Student: The site on this glutaredoxin mixes exposed hydrophobic side chains with several glutamates and an arginine. How does an antibody Fv cover the greasy parts while satisfying charges of both signs?

The target sequence is: MDFPPNQGLDQEEVTEQVEETIADNDVVLFMKGTELMPQCGYSRRALGLISEHREDFETVDVLESLDEYRVALNEHSGWETIPQTYVDGEFVGGSDILAELEERGELAETLNSA

The starting Fv is: VH: EVKLEESGGGLVQPGGSMKLSCAASGFIFDNLFMDWVRQSPEKGLEWVAEIMDGDDSEAIHYAESVKGRFTVSRDDSKSSVYLQMNSLRAEDTGIYYCSGGGGRYWGQGTLVTVSA VL: QVVLTQSPGIMSASPGEKVTITCSASSSMGLRYWFQQKPGTSPKLWIYSGRKRVSGVPARFRGSGSGTSYSLTISRMEAEDAATYYCQQLNFVPATFGGGTKLEIK

The predicted pose of the binder on its target:
Amino acid sequence: MDFPPNQGLDQEEVTEQVEETIADNDVVLFMKGTELMPQCGYSRRALGLISEHREDFETVDVLESLDEYRVALNEHSGWETIPQTYVDGEFVGGSDILAELEERGELAETLNSA
Amino acid sequence: EVKLEESGGGLVQPGGSMKLSCAASGFIFDNLFMDWVRQSPEKGLEWVAEIMDGDDSEAIHYAESVKGRFTVSRDDSKSSVYLQMNSLRAEDTGIYYCSGGGGRYWGQGTLVTVSA
Amino acid sequence: QVVLTQSPGIMSASPGEKVTITCSASSSMGLRYWFQQKPGTSPKLWIYSGRKRVSGVPARFRGSGSGTSYSLTISRMEAEDAATYYCQQLNFVPATFGGGTKLEIK
């Protein structure tokens, strides 16, 4: 895989990709960094919490188009903060909400409700 | 390409202090998640401390064995991470690595020997 | 804190032999990494997210497991695989390593 240097996507491209990714995947995590190299402690926590209950799920690295992703994601969740988790097209929460669900023993059910 | 280089190791007496530096070169140092990891024959690899991206400078964490004695910091203008080690003990002896990107990048290590 | 226990601590394997290294956690882990380290070198990330190989890692290496029990398997031992292998958990904090498994070629 070859990353273009410093080239982000424009707002229209990001909005379309967010919509398609949420629609096309059972579980999606929008995060800072990748599964191989998470770049933020909150994204790392979200990644770890989801990974405990799912072997496969979609991750999207928002860093190269961060402002565009914040706008697009806000349209779906009402929030601009990263990370954001979507299950079956529905916003579940950020890192703090996932941690609360895990503490209550509800995260596994939430991530596998589809 | 991210390249990490540790420096500042050497011989120190128990109770002494030492500061390690990790100089990074590469496009993504700002906001790169950074760790200090040490290694000894007795314990193998041991995570020491982490400092998360610059948007969350309060996200600094320490292993229990070093808490209160070690301080990690970063200076993004110099692309550098530091480990201030105080009240050193013989058990702190080891090779200290700077690591980035969740273990994707490692320096060559710098040896710290705590001995009378 | 999550304690990782690797087993065995040391083992030998003949060329072509199947090798399995295990990592047990004191509680459920989040992200699970494996590192390979050869003498005189820095550790190298080998497996991430429990089972995904880093680019360039031979297909004979496989990570598997869930919950508190994970393993690294080499389907057919080769001389170049002789190294020390470490598991690591990367939940939020603290990150912890297993004690290592030194794998030697017979």

Tutor: It divides the work. I write H: and L: for its heavy and light chains and leave target residues unprefixed, numbering each chain sequentially. H:E50 forms a salt bridge with R44, while H:F33, L:L31 and L:L90 lie against that arginine. L:K52, L:R32 and L:R51 pair with E35, E52 and E55, respectively. L:Y48 covers L36, and H:R104 and H:Y105 cover M37. All structures and binding effects here are computed rather than measured, and may be mistaken.

Student: What does L:N91F do? That CDR-L3 asparagine has no stable contact with the target.

Tutor: Predicted affinity is essentially unchanged, so the starting design remains the baseline, our best so far. The phenylalanine reaches G48 and L49 on a target helix, but the added contact brings no evident benefit.

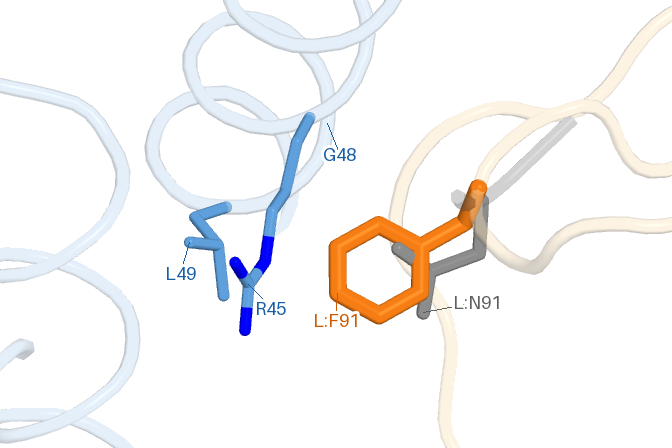
L:N91F is shown near R45, G48 and L49, with the old side chain gray, the new one orange and target residues blue. The close-ups each come from a single predicted structure, whose polar contacts are dashed; the text goes by what most predictions agree on, which may be fewer bonds.

Student: And H:R104V, in CDR-H3, where the arginine rests against M37?

Tutor: Predicted affinity increases, and this mutant becomes the baseline. Valine keeps the M37 contact. The arginine has no salt bridge to the target, so a compact nonpolar side chain probably covers the methionine without the cost of drawing a charge out of water.

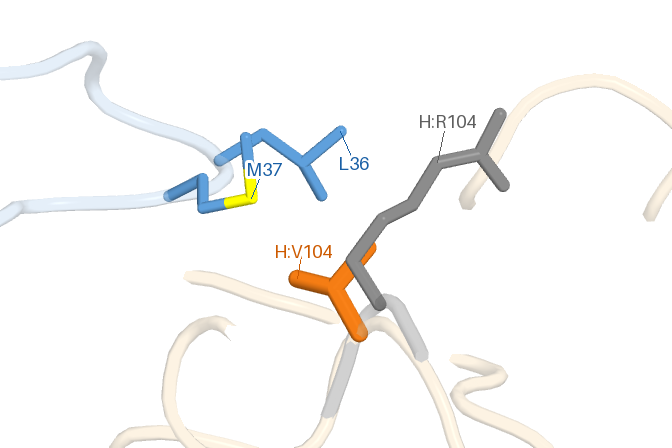
H:R104V is shown beside L36 and M37.

Student: H:E50D/L:Y48K changes both the salt-bridge partner of R44 and the framework tyrosine lying on E35 and L36. What happens?

Tutor: Predicted affinity is far lower, and the baseline stays. No reliable bound arrangement emerges, so there are no new contacts to read. Aspartate may be too short to reach R44, and lysine lacks the tyrosine's broad ring, but this mutant cannot separate the two effects.

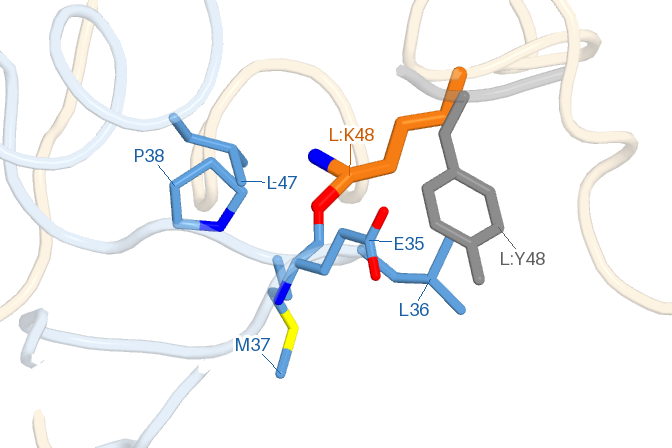
L:Y48K is shown with E35, L36, M37, P38 and L47.

Student: What about H:F27A? This CDR-H1 phenylalanine makes no lasting contact with the target.

Tutor: The mutant is about level by the score and is not kept. Alanine makes no lasting contact either, so the ring appears to matter little to the interface.

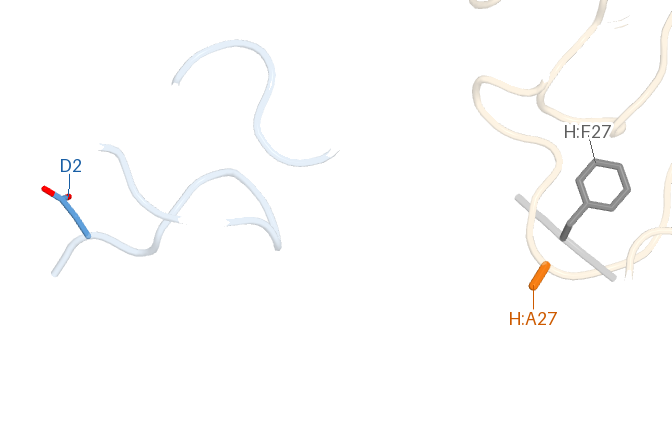
H:F27A is shown with the target's D2.

Student: Suppose the tyrosine on E35 and L36 changes alone, as L:Y48V.

Tutor: Predicted affinity decreases sharply, so the tyrosine stays. The Fv can no longer be placed on the target with confidence, and here a single mutation is responsible. Valine is hydrophobic but probably too short to span E35 and L36. Even a framework residue can be central to an interface.

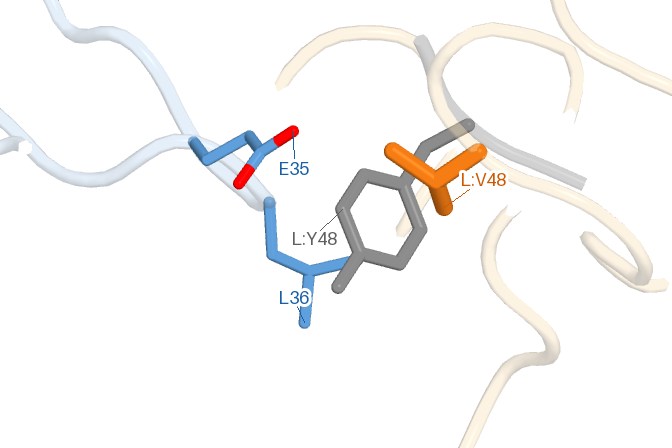
L:Y48V is shown next to E35 and L36.

Student: How does H:G26F/L:L31K fare? In the baseline, the glycine has no steady partner on the target, and the leucine only grazes E52.

Tutor: It is far inferior by the score and is discarded. Its bound position is uncertain. In the starting design L:L31 lies against R44, L47 and G48, so lysine might bring a positive charge next to the arginine. Replacing the glycine could also strain CDR-H1, and either mutation could be to blame.

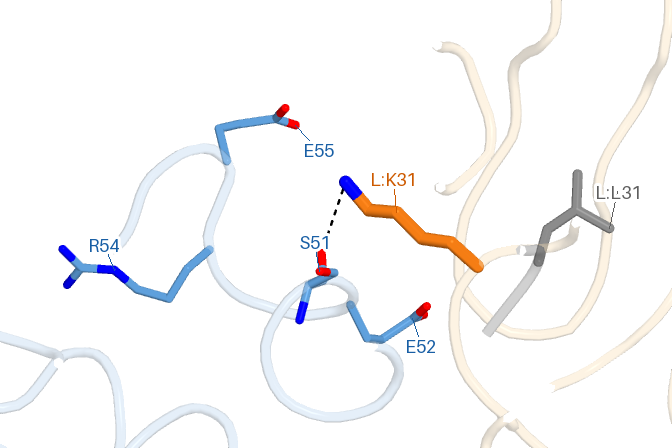
L:L31K is shown with S51, E52, R54 and E55.

Student: Next door, L:G30 lightly touches G48 and E52. What comes of L:G30R?

Tutor: Predicted affinity is lower, and glycine is retained. The arginine lies against S51 and E52 but forms no salt bridge. A long charged side chain this close to the helix may lose water and freedom of movement without enough in return.

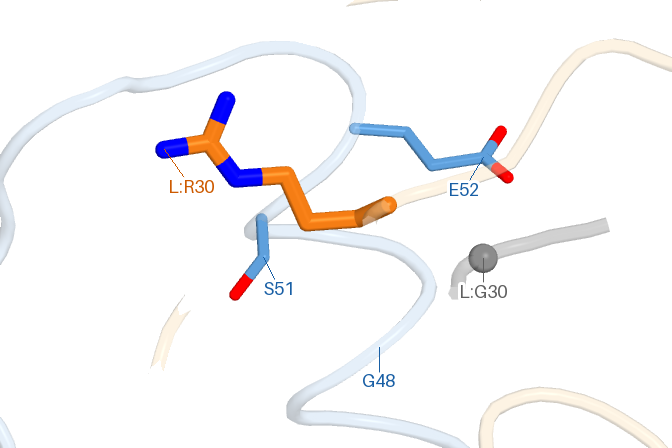
L:G30R is shown alongside G48, S51 and E52.

Student: Take H:F33P/L:Y48N/L:L90P. H:F33 has a backbone hydrogen bond to Q39, both it and L:L90 contact R44, and L:Y48 covers E35 and L36.

Tutor: Predicted affinity decreases greatly, and none of these is carried forward. There is no dependable model of the complex. Prolines may distort the loops around R44, and the tyrosine ring is lost again. Given L:Y48V, that loss might suffice, so the cost of either proline is unknown.

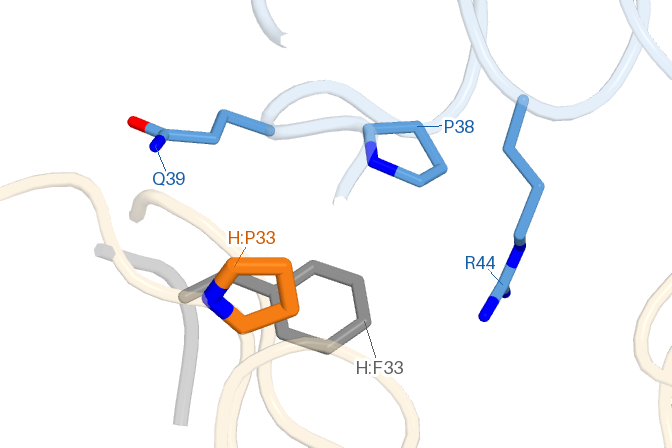
H:F33P is shown with P38, Q39 and R44.

Student: What about H:L32Q/H:D55E/H:S57V? The leucine brushes M37 and Q39, while the two CDR-H2 residues have no persistent target contact.

Tutor: Predicted affinity is higher, and all three join the baseline. Glutamine brushes the same residues, and the other two still make no firm contact. Elsewhere, H:F33 gains contact with C40. The loops may settle a little differently, but the mutated residues' own contacts do not explain the gain, and no single mutation can take credit.

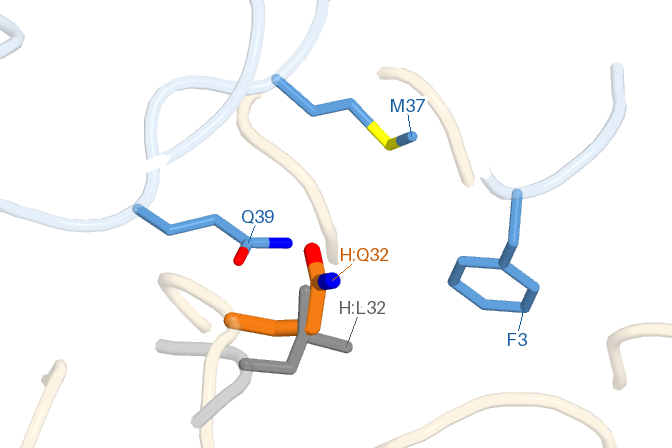
H:L32Q is shown with the target's F3, M37 and Q39.

Student: H:V104 now lies on both L36 and M37. L:M29 skims E52, and L:G30 skims G48, S51 and E52. What does H:V104A/L:M29T/L:G30S do?

Tutor: That mutant is far inferior by the score, so the baseline holds. Alanine keeps M37 but loses L36, and threonine still skims E52. Serine hydrogen-bonds to the G48 backbone and contacts S51 and E52, while L:Y33 gains a hydrogen bond to the E35 backbone. Uncovering L36 may outweigh these new bonds, though the CDR-L1 mutations could contribute too.

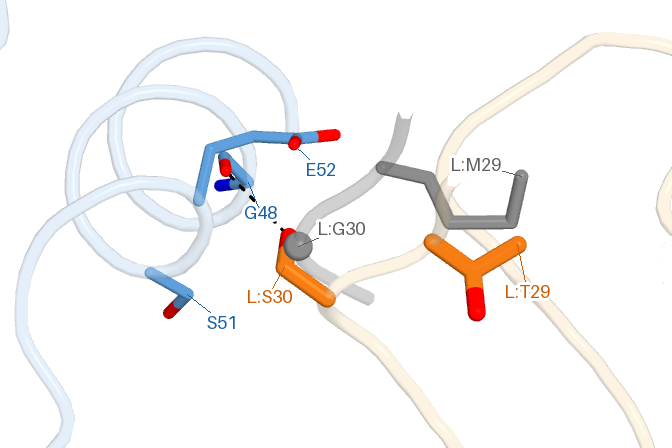
L:M29T/L:G30S is shown near G48, S51 and E52.

Student: In H:G54D/L:A95F, neither original residue has a regular contact with the target. How does it compare?

Tutor: It is superior by the score and becomes the baseline. The aspartate finds no steady partner, but the CDR-L3 phenylalanine reaches R44. An aromatic ring can lie along an arginine's carbon chain or interact with its flat, charged end. That makes L:A95F the likelier contributor, although it is not tested alone.

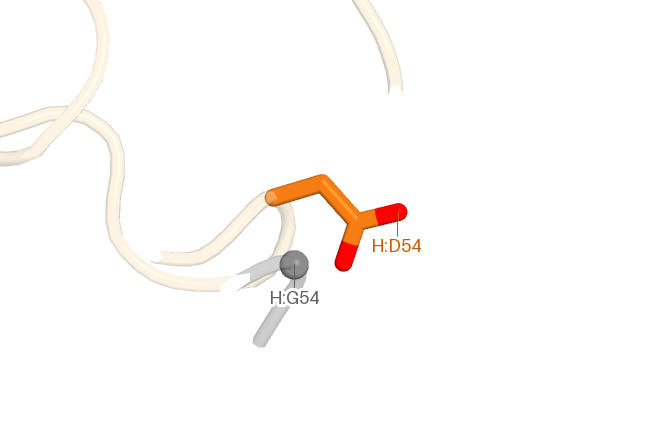
H:G54D is shown, with no target residue near enough to be drawn.

Student: And H:N31G/L:G30S/L:N91F? H:N31 has a backbone hydrogen bond to Q39, L:G30 still skims G48, S51 and E52, and L:N91 just reaches G48.

Tutor: Predicted affinity hardly moves, and the baseline is retained. Glycine preserves the bond to Q39, serine hydrogen-bonds to the G48 backbone, and phenylalanine covers R45, G48 and L49. However, L:S28 loses its hydrogen bond to E52, so gains and losses may cancel. This also suggests that L:G30S alone does not explain the earlier large drop.

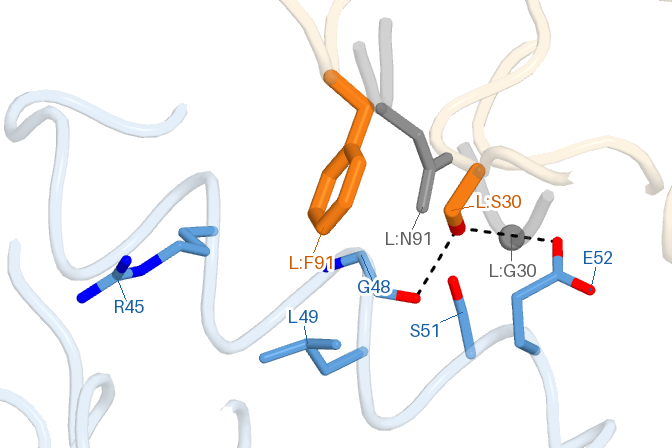
L:G30S/L:N91F is shown with R45, G48, L49, S51 and E52.

Student: Consider L:L31F/L:S49K/L:R51V. The leucine sits against R44, L47 and G48, the serine hydrogen-bonds to E35, and the arginine lies on E55 and hydrogen-bonds to its backbone.

Tutor: Predicted affinity is much lower, and the mutant is dropped. Phenylalanine keeps the leucine's partners, and lysine forms a salt bridge with E35 and touches F57, but valine loses E55. Farther off, H:M52 meets C40, H:D54 and H:D56 form salt bridges with K32 and R70, and H:N31 loses its bond to Q39. Added bulk or the lost E55 anchor may shift the whole Fv. New salt bridges do not guarantee a better fit.

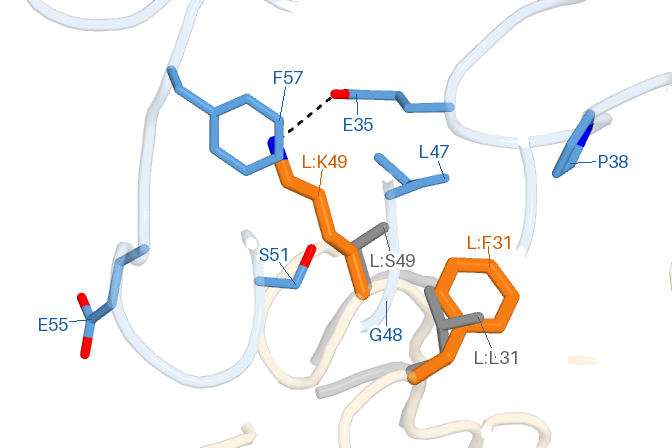
L:L31F/L:S49K is shown among target residues including E35, L47, G48 and F57.

Student: What if that serine, which touches and hydrogen-bonds to E35, changes alone as L:S49D?

Tutor: Predicted affinity decreases, so serine stays. Aspartate still touches E35, placing two negative charges close together, and L:S28 loses its bond to E52. Repulsion in place of a hydrogen bond is the likely cause.

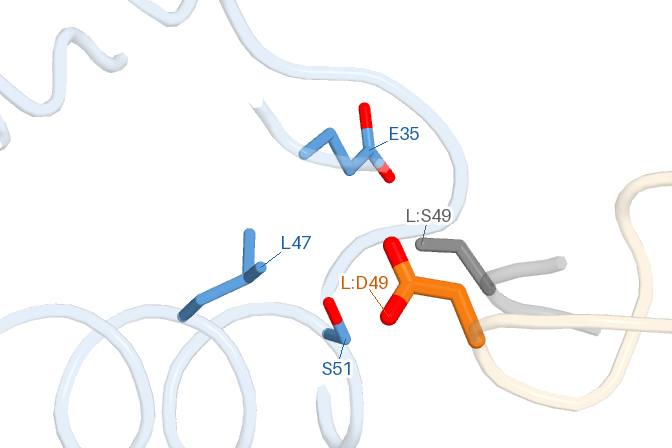
L:S49D is shown with E35, L47 and S51.

Student: What does H:V104F do, where valine covers L36 and M37?

Tutor: The mutant is inferior by the score, and valine remains. Phenylalanine touches the same residues, so the contacts alone do not explain the loss. Since valine also outperforms arginine, the spot probably suits a compact nonpolar side chain.

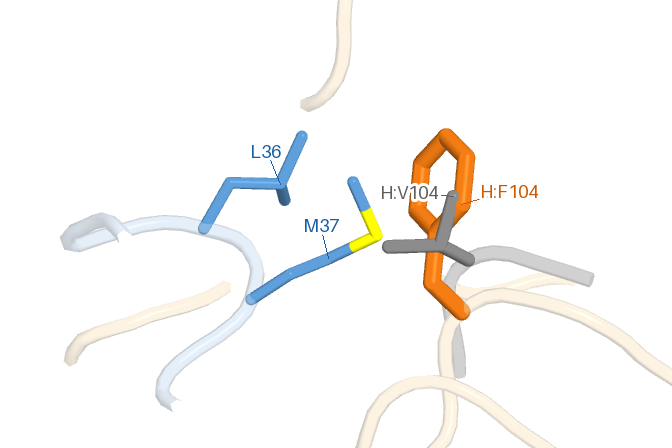
H:V104F is shown against L36 and M37.

Student: Which design is best overall?

Tutor: The one carrying H:L32Q/H:G54D/H:D55E/H:S57V/H:R104V/L:A95F. Its predicted affinity is far higher than the starting design's, and its interface is modelled with confidence.

Its sequence is: VH: EVKLEESGGGLVQPGGSMKLSCAASGFIFDNQFMDWVRQSPEKGLEWVAEIMDDEDVEAIHYAESVKGRFTVSRDDSKSSVYLQMNSLRAEDTGIYYCSGGGGVYWGQGTLVTVSA VL: QVVLTQSPGIMSASPGEKVTITCSASSSMGLRYWFQQKPGTSPKLWIYSGRKRVSGVPARFRGSGSGTSYSLTISRMEAEDAATYYCQQLNFVPFTFGGGTKLEIK

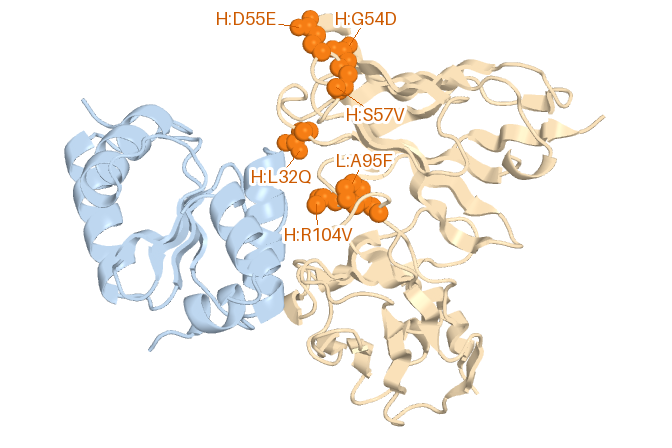
The final complex is shown with the target pale blue, the binder pale orange and side chains that differ from the start as orange spheres.

Student: So what does this target want from a binder?

Tutor: The predictions favor well-sized cover over L36 and M37: an aromatic ring at L:Y48 and a compact hydrophobe at H:V104, with H:Y105 alongside. Around R44 they favor the acidic H:E50 together with nonpolar H:F33, L:L31 and L:F95, although that evidence comes from combined mutations.

The glutamates are met by hydrogen-bond donors and positive charge, with L:S49 and L:K52 at E35, L:S28 at E52, and L:R51 at the E55 backbone. H:N31 adds a backbone hydrogen bond to Q39.

The predictions disfavor removing the L:Y48 ring, enlarging H:V104, putting an acid beside E35, or replacing L:G30 with arginine. Extra contact around G48 and L49 brings no clear gain, so keeping the established contacts intact appears to matter more than adding new ones there.